# Reshaping a minibinder against SecB

Our target is the preprotein translocase subunit SecB from Flavobacteriaceae. The site combines an exposed strand edge, a helix face and neighbouring loops.

Target sequence, possibly a single domain: MTETKKASFTLKKFAVPNFSYNESKENPELNLSFDVSGEYQKADGIFNLILDFKGNNGDNNQNVISAKVVGIFKFSEVIDLKEIPEYFYTNAIAIIFPYLRSFVSTLTLQANTGVIILETLNLTGLKNVLKEKTKTI

Our starting minibinder has 69 residues, forming a short strand and two helices: SVSMRNRPGDRARQVRQLLASFDLIEANLARMKKSADDRAERREIEQRQALARINKELFQALLRQLEDN

Computed backbone of the complex, before any changes:
């Protein structure tokens, strides 16, 4: 029996091309904000996921950490933007978030200012934003 | 954009959660290596695998310190 598989995709590359860190206090409570968008290259089946992250001190709202994360995904088939399955948006964010979490903790570990660890977060709202803010290029 | 709060918590639990993230990263890097197009790409992925292992070991050491006190 041949089962129809979900549309397949793989993470081809990730990077954090831009970040900043400014110590506040050891292990601060942070207000986090996430902005996510996508750029879809239909001809090549390439999806660029861009996640902008900020963590501001919860008391004075001063920026403690910011990072731009770029994830490049490749689909196994050439599909239209509107044919990208819903599970891609959820799964792509789930794939990228461990990289962001690990980056924040590794950076602050090496900075020797107290390790900042992002908690498990409800990422459901991000999938809708990503889908809404994805465009073909 | 989505906003939420990140509070200080149980440090050992947080580090164990972070270690699970490194496991996911290692799994993704292994998959990327299987789909690599040439030797240069494969070598870059192998370098990232090595760095992920080193970083994982650093946080494993931190976890031991937190549990030993």

Every structure and outcome here is computed; none is measured. Each candidate modifies the working design, the best so far, and its replacements are dropped unless I say we keep them.

## Gln14 to Lys, Gln17 to Tyr, Ser21 to Ile, Arg48 to Phe

In the binder's first helix, Gln14 and Ser21 hydrogen-bond to target Glu119 and Arg101 respectively. Gln17 and second-helix Arg48 only graze the target. With these replacements, binding would probably be severely compromised.

Lys14 forms a salt bridge and the other three make packing contacts, but binder Arg11 and Arg13 lose polar links. Those losses may matter, though we cannot single out one replacement.

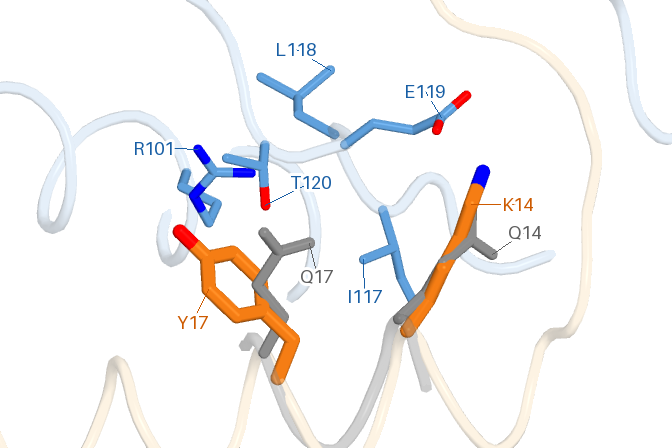
Gln14 to Lys and Gln17 to Tyr near target Arg101 and Glu119, with old side chains gray, new ones orange and target residues blue. Only one of the repeated predictions is pictured each time, with dashes for its possible hydrogen bonds; the description keeps to bonds found in a majority of the models.

## Arg39 to Ile

Arg39, in the second helix, has no lasting target contact. Bearing isoleucine, the binder is predicted to bind with about unchanged strength. Isoleucine makes no lasting contact either, which probably explains it.

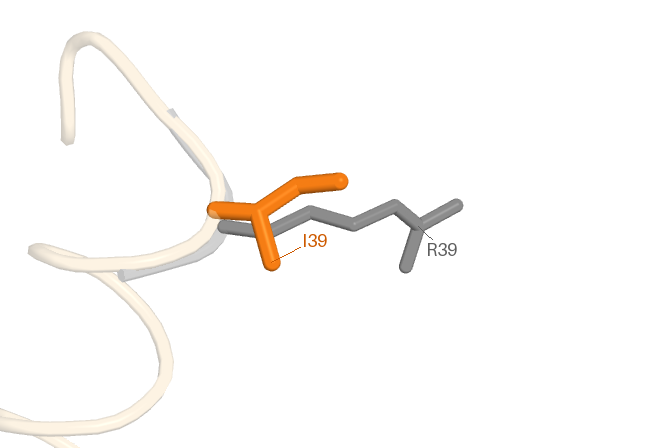
Arg39 to Ile, with no target residue close enough to draw.

## Val2 to Met, Arg5 to Asp

On the binder's strand, Val2 touches target Leu126, and Arg5 forms a salt bridge with target Glu29. This candidate is expected to engage less tightly than the working design. Met2 reaches more target residues, but Asp5 puts negative charge beside Glu29, a plausible cost.

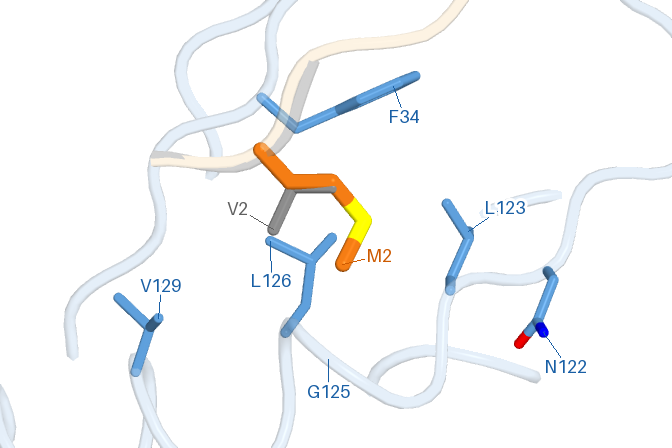
Val2 to Met near target Leu123, Gly125 and Leu126.

## Gln17 to Leu

Gln17 brushes target Glu119 and Thr120. For the leucine variant, predicted affinity rises. Leu17 rests against target Arg101 and Glu119, probably using the nonpolar stems of these charged side chains. We keep it.

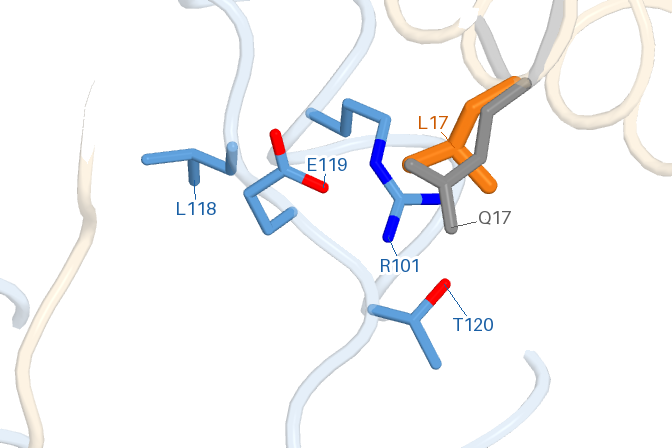
Gln17 to Leu near target Arg101 and Glu119.

## Asn28 to Thr

First-helix Asn28 touches target Leu11 and hydrogen-bonds to target Tyr99. With threonine here, binding would probably be much the same. Thr28 packs against both, perhaps making up for the lost hydrogen bond.

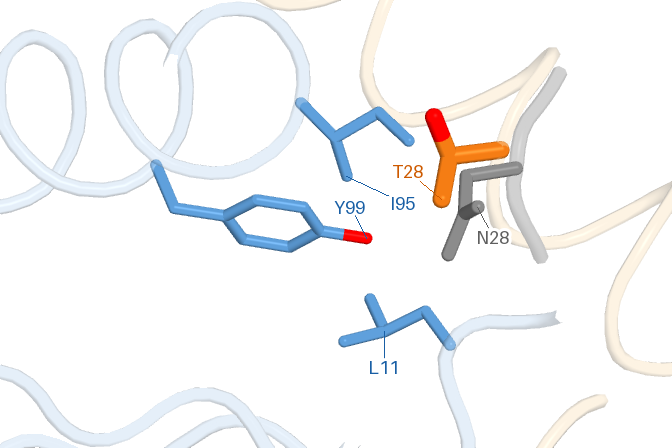
Asn28 to Thr near target Leu11 and Tyr99.

## Val2 to Ile, Asn6 to Phe, Pro8 to His, Phe59 to Thr

Val2 touches target Leu126, while Asn6, also on the strand, hydrogen-bonds to the target backbone at Ile117 and Glu119. Loop residue Pro8 meets target residues 27 to 29, and second-helix Phe59 lies against the target's helix. Bearing these replacements, the binder is modelled as binding far less strongly.

Ile2 preserves strand pairing, but Phe6 lacks asparagine's side-chain bonds, His8 retains only target Asn27, and Thr59 loses contact. Several losses probably add up.

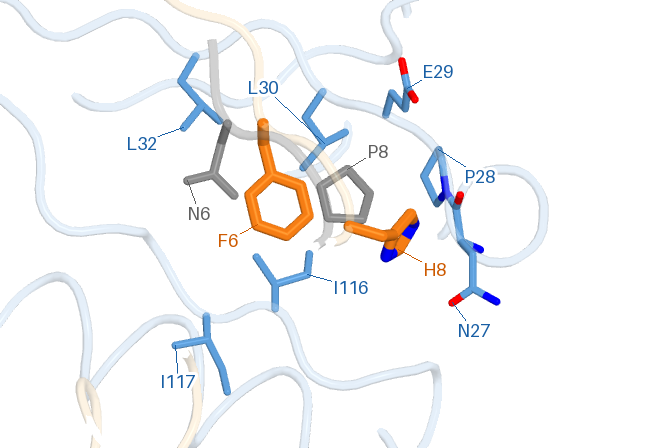
Asn6 to Phe and Pro8 to His near target Asn27, Leu30 and Leu32.

## Leu18 to Met

First-helix Leu18 sits against target Arg101, Ser102 and Ser105. The methionine candidate is predicted to engage less tightly. Met18 adds target Ile117, while binder Asn6 loses its bond to that residue and other bonds appear. The contacts do not clearly explain the decline.

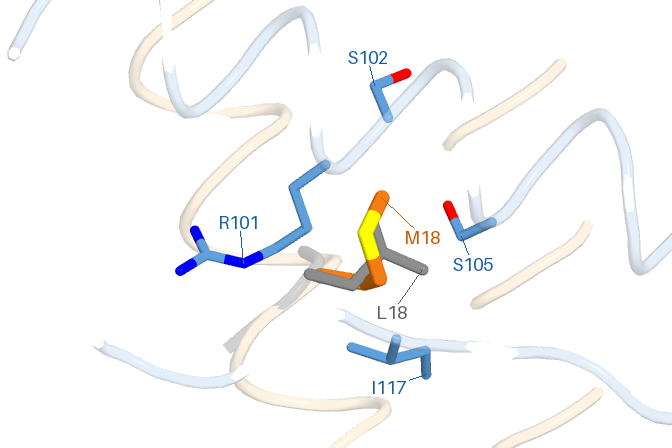
Leu18 to Met near target Arg101, Ser102, Ser105 and Ile117.

## Leu24 to Ala

First-helix Leu24 touches target Pro98. For the alanine variant, computed affinity stays about level. Alanine still reaches the proline, so leucine's extra bulk seems dispensable.

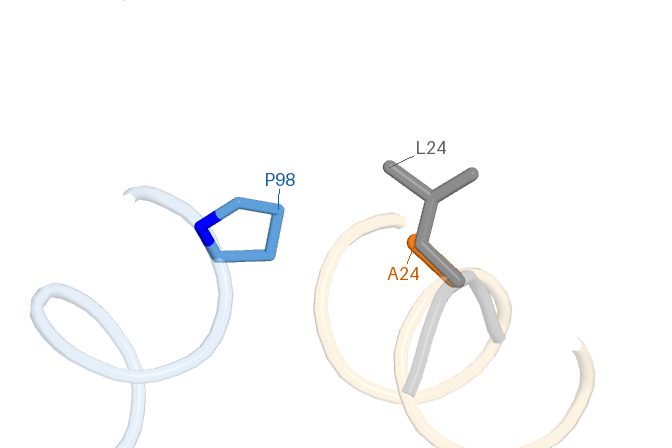
Leu24 to Ala beside target Pro98.

## Gly9 to Arg, Asn28 to Phe

Loop residue Gly9 skims target Glu119, and Asn28 contacts target Leu11 and Tyr99. If both were replaced, binding would probably suffer. Arg9 gains no firm contact, and Phe28 trades both partners for target Ile95. The ring may fit poorly, or the loop may need glycine's flexibility.

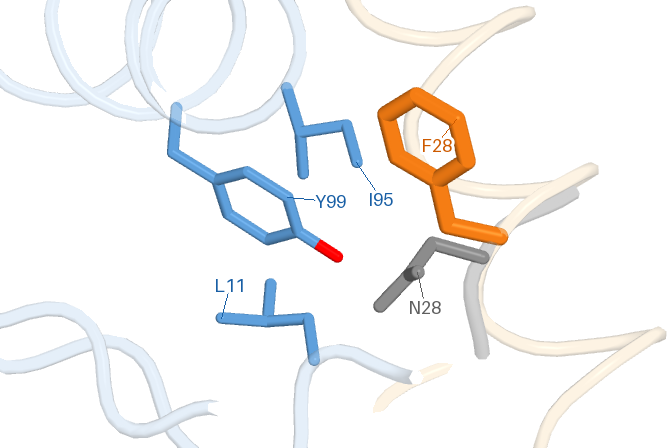
Asn28 to Phe near target Leu11, Ile95 and Tyr99.

## Met4 to Arg, Met32 to Gln

Strand residue Met4 nestles among target Leu32, Phe34, Leu121 and Leu123, and first-helix Met32 touches target Leu11 and Lys12. Bearing both replacements, the binder is expected to bind less strongly. Gln32 retains its partners, but Arg4 loses the hydrophobic cluster, which probably suits a charged group poorly.

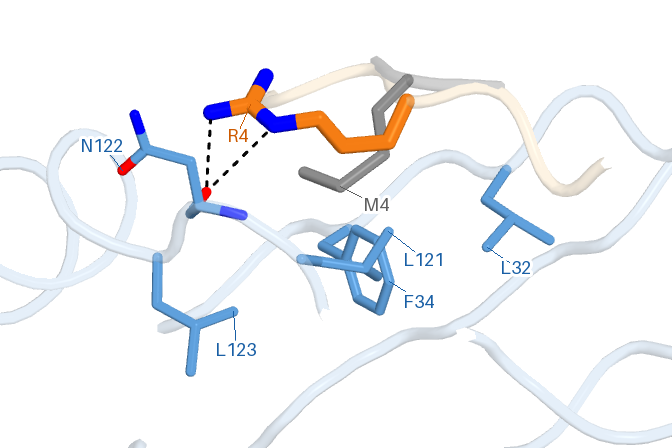
Met4 to Arg near target Leu32, Phe34, Leu121 and Leu123.

## Val2 to Tyr, Asn6 to Tyr

Val2 rests on target Leu126, and Asn6 links the target's strand to the loop around Glu119. This candidate is modelled as engaging less tightly. Both rings find packing partners, but Tyr6 lacks the bond to target Glu119, and binder Met4 and Pro8 lose contacts. The added bulk may displace these neighbours.

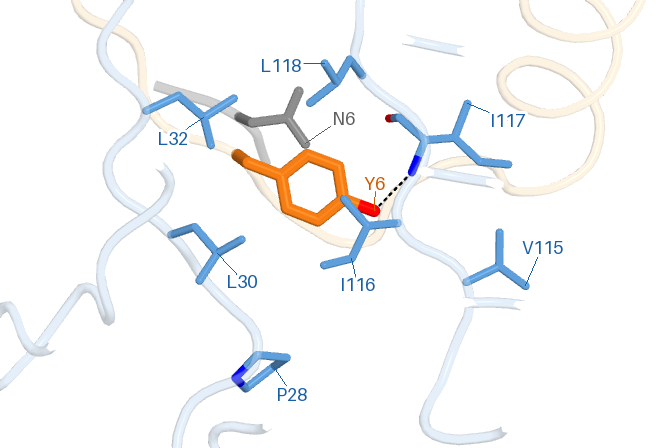
Asn6 to Tyr near target Leu30, Leu32 and Ile116.

## Ser3 to Arg, Asn28 to Thr

Strand residue Ser3 hardly reaches target Leu32 and Ser33, while Asn28 contacts target Leu11 and Tyr99. For this variant, predicted affinity rises.

Arg3 lies against target Ser33, Thr28 retains both partners, and binder Gly9 and Gln14 gain hydrogen bonds to the target loop. Since Thr28 alone makes little difference, the gain probably comes from Arg3 or the combination. We keep both.

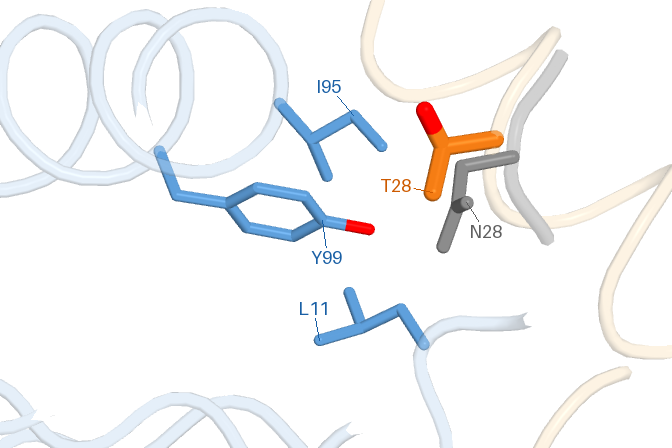
Asn28 to Thr near target Leu11, Ile95 and Tyr99.

## Leu62 to Tyr

Second-helix Leu62 grazes target Val115. With tyrosine here, binding would probably be essentially untouched. The ring packs against Val115, but those new Gly9 and Gln14 bonds disappear, perhaps cancelling any benefit.

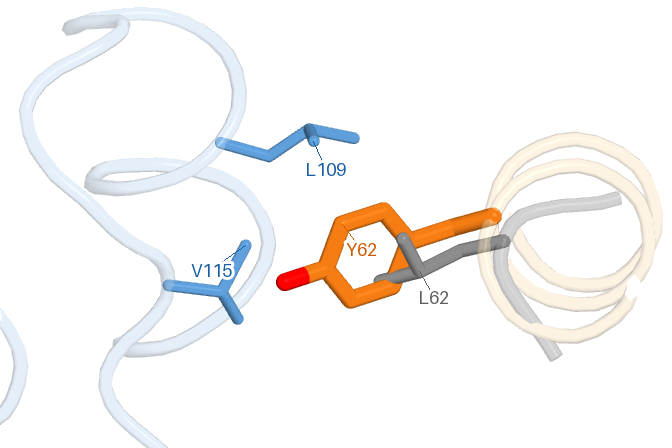
Leu62 to Tyr near target Leu109 and Val115.

## Asn6 to Thr, Leu17 to Tyr, Phe22 to Ala, Arg48 to Pro

Asn6 bonds to target Leu30 and Glu119, Leu17 meets target Arg101 and Glu119, Phe22 touches target Ser102, and Arg48 skims target Phe14. Bearing these replacements, the binder is predicted to bind far less strongly.

The pose shifts: Thr6 and Ala22 lose contact, and Tyr17 bonds to target Thr120 instead. Proline may also strain the second helix, so the cause is unresolved.

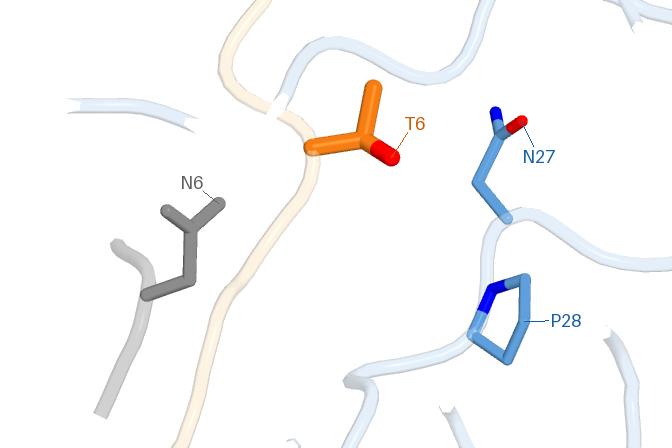
Asn6 to Thr near target Asn27 and Pro28, with the old binder laid onto the new pose.

## Ser1 to Glu, Asn6 to Lys, Arg7 to Gln, Arg11 to Asn

Ser1 brushes the target's strand, and Asn6 pairs with it. Arg7 forms a salt bridge with target Glu29, and Arg11 bonds to target Asn27 and Val115. This candidate is expected to engage far less tightly. None of the new residues holds a firm contact, suggesting that the polar network around the binder's loop comes apart.

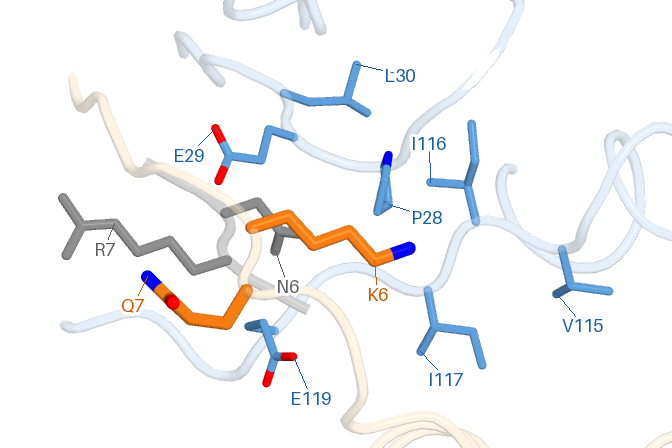
Asn6 to Lys and Arg7 to Gln near target Glu29 and Leu30.

## Asn6 to Tyr, Arg11 to Gln, Leu17 to Glu, Ile25 to Met

Asn6 and Arg11 bond to target loops, Leu17 lies against target Arg101 and Glu119, and Ile25 covers target Pro98 and Tyr99. For this variant, computed affinity falls sharply.

Met25 retains its partners, but Tyr6 and Gln11 lose the loop bonds, and Glu17 approaches the like-charged Glu119. Lost bonds and repulsion may both contribute.

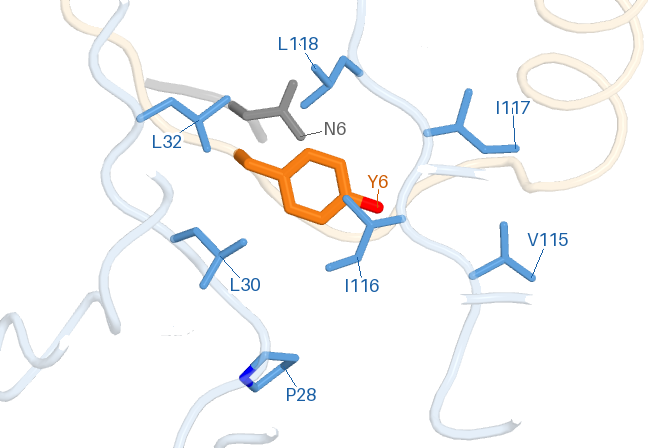
Asn6 to Tyr near target Leu30, Leu32 and Ile116.

## Thr28 to Gln, Leu29 to Gln, Ser35 to Ala, Arg48 to Gln

Thr28 touches target Leu11 and Tyr99, while Leu29, Ser35 and Arg48 make only glancing contact. If these replacements were made, binding would probably improve.

Gln28 additionally reaches target Ile95, and Ala35 settles against target Thr10, while Gln29 and Gln48 make little or no contact. Better packing along the first helix is a plausible reason, though no replacement is tested alone. We keep all four.

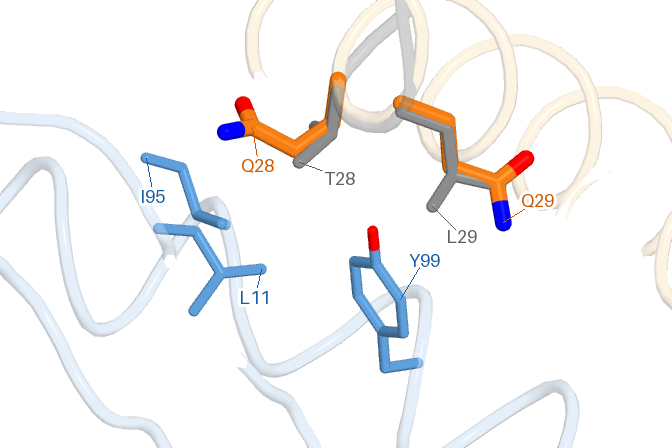
Thr28 to Gln and Leu29 to Gln near target Leu11, Ile95 and Tyr99.

## Asn55 to Gln

Second-helix Asn55 just reaches target Thr106. Bearing glutamine, the binder is predicted to bind about as strongly as before. The longer side chain packs against Thr106, apparently to little effect.

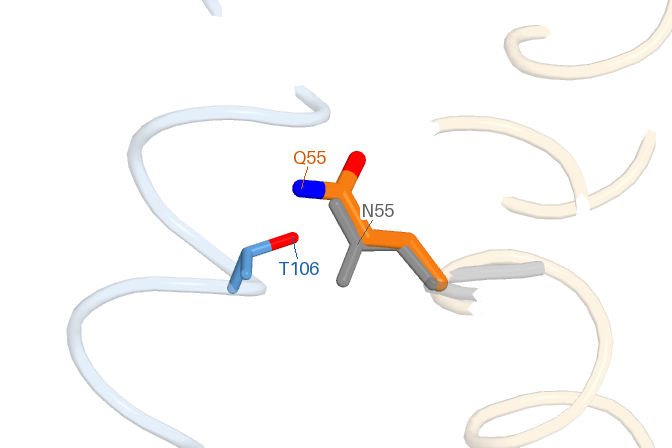
Asn55 to Gln beside target Thr106.

## What the predictions favor

The best design carries Ser3 to Arg, Gln17 to Leu, Asn28 to Gln, Leu29 to Gln, Ser35 to Ala and Arg48 to Gln. Its predicted binding is far better than the starting design's, and its interface is modelled with confidence.

Final sequence: SVRMRNRPGDRARQVRLLLASFDLIEAQQARMKKAADDRAERREIEQQQALARINKELFQALLRQLEDN

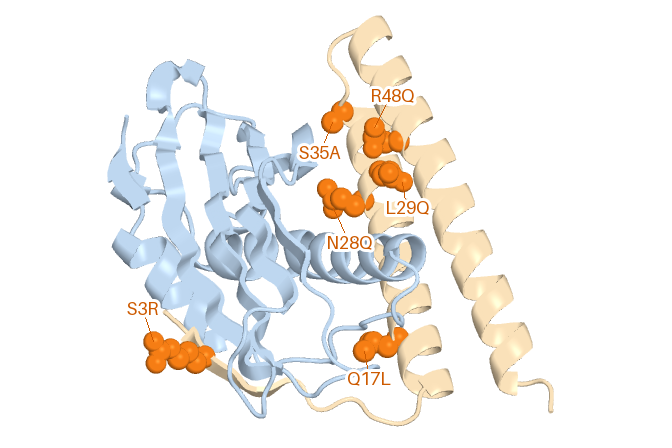
The final complex, with the target pale blue, the binder pale orange and changed side chains as orange spheres.

The predictions favor a binder strand paired with the target's, with hydrophobic Met4 against the cluster around target Phe34 and small, polar Asn6 bonding to the adjacent loop. Every candidate replacing Asn6 fares worse, although each carries other replacements too. Binder Arg5 and Arg7 complement target Glu29, while Arg11, Arg13 and Gln14 hold the target loop from Val115 to Glu119.

Along the binder's helices, the models favor leucines at 17 and 18, and retain nonpolar Ile25, Met32 and Phe59. Position 28 accommodates modest polar side chains, and positions 24, 39, 55 and 62 tolerate the replacements tried. The predictions argue against acidic residues beside target Glu29 or Glu119, charge in the hydrophobic cluster, and rings at binder positions 6 and 28.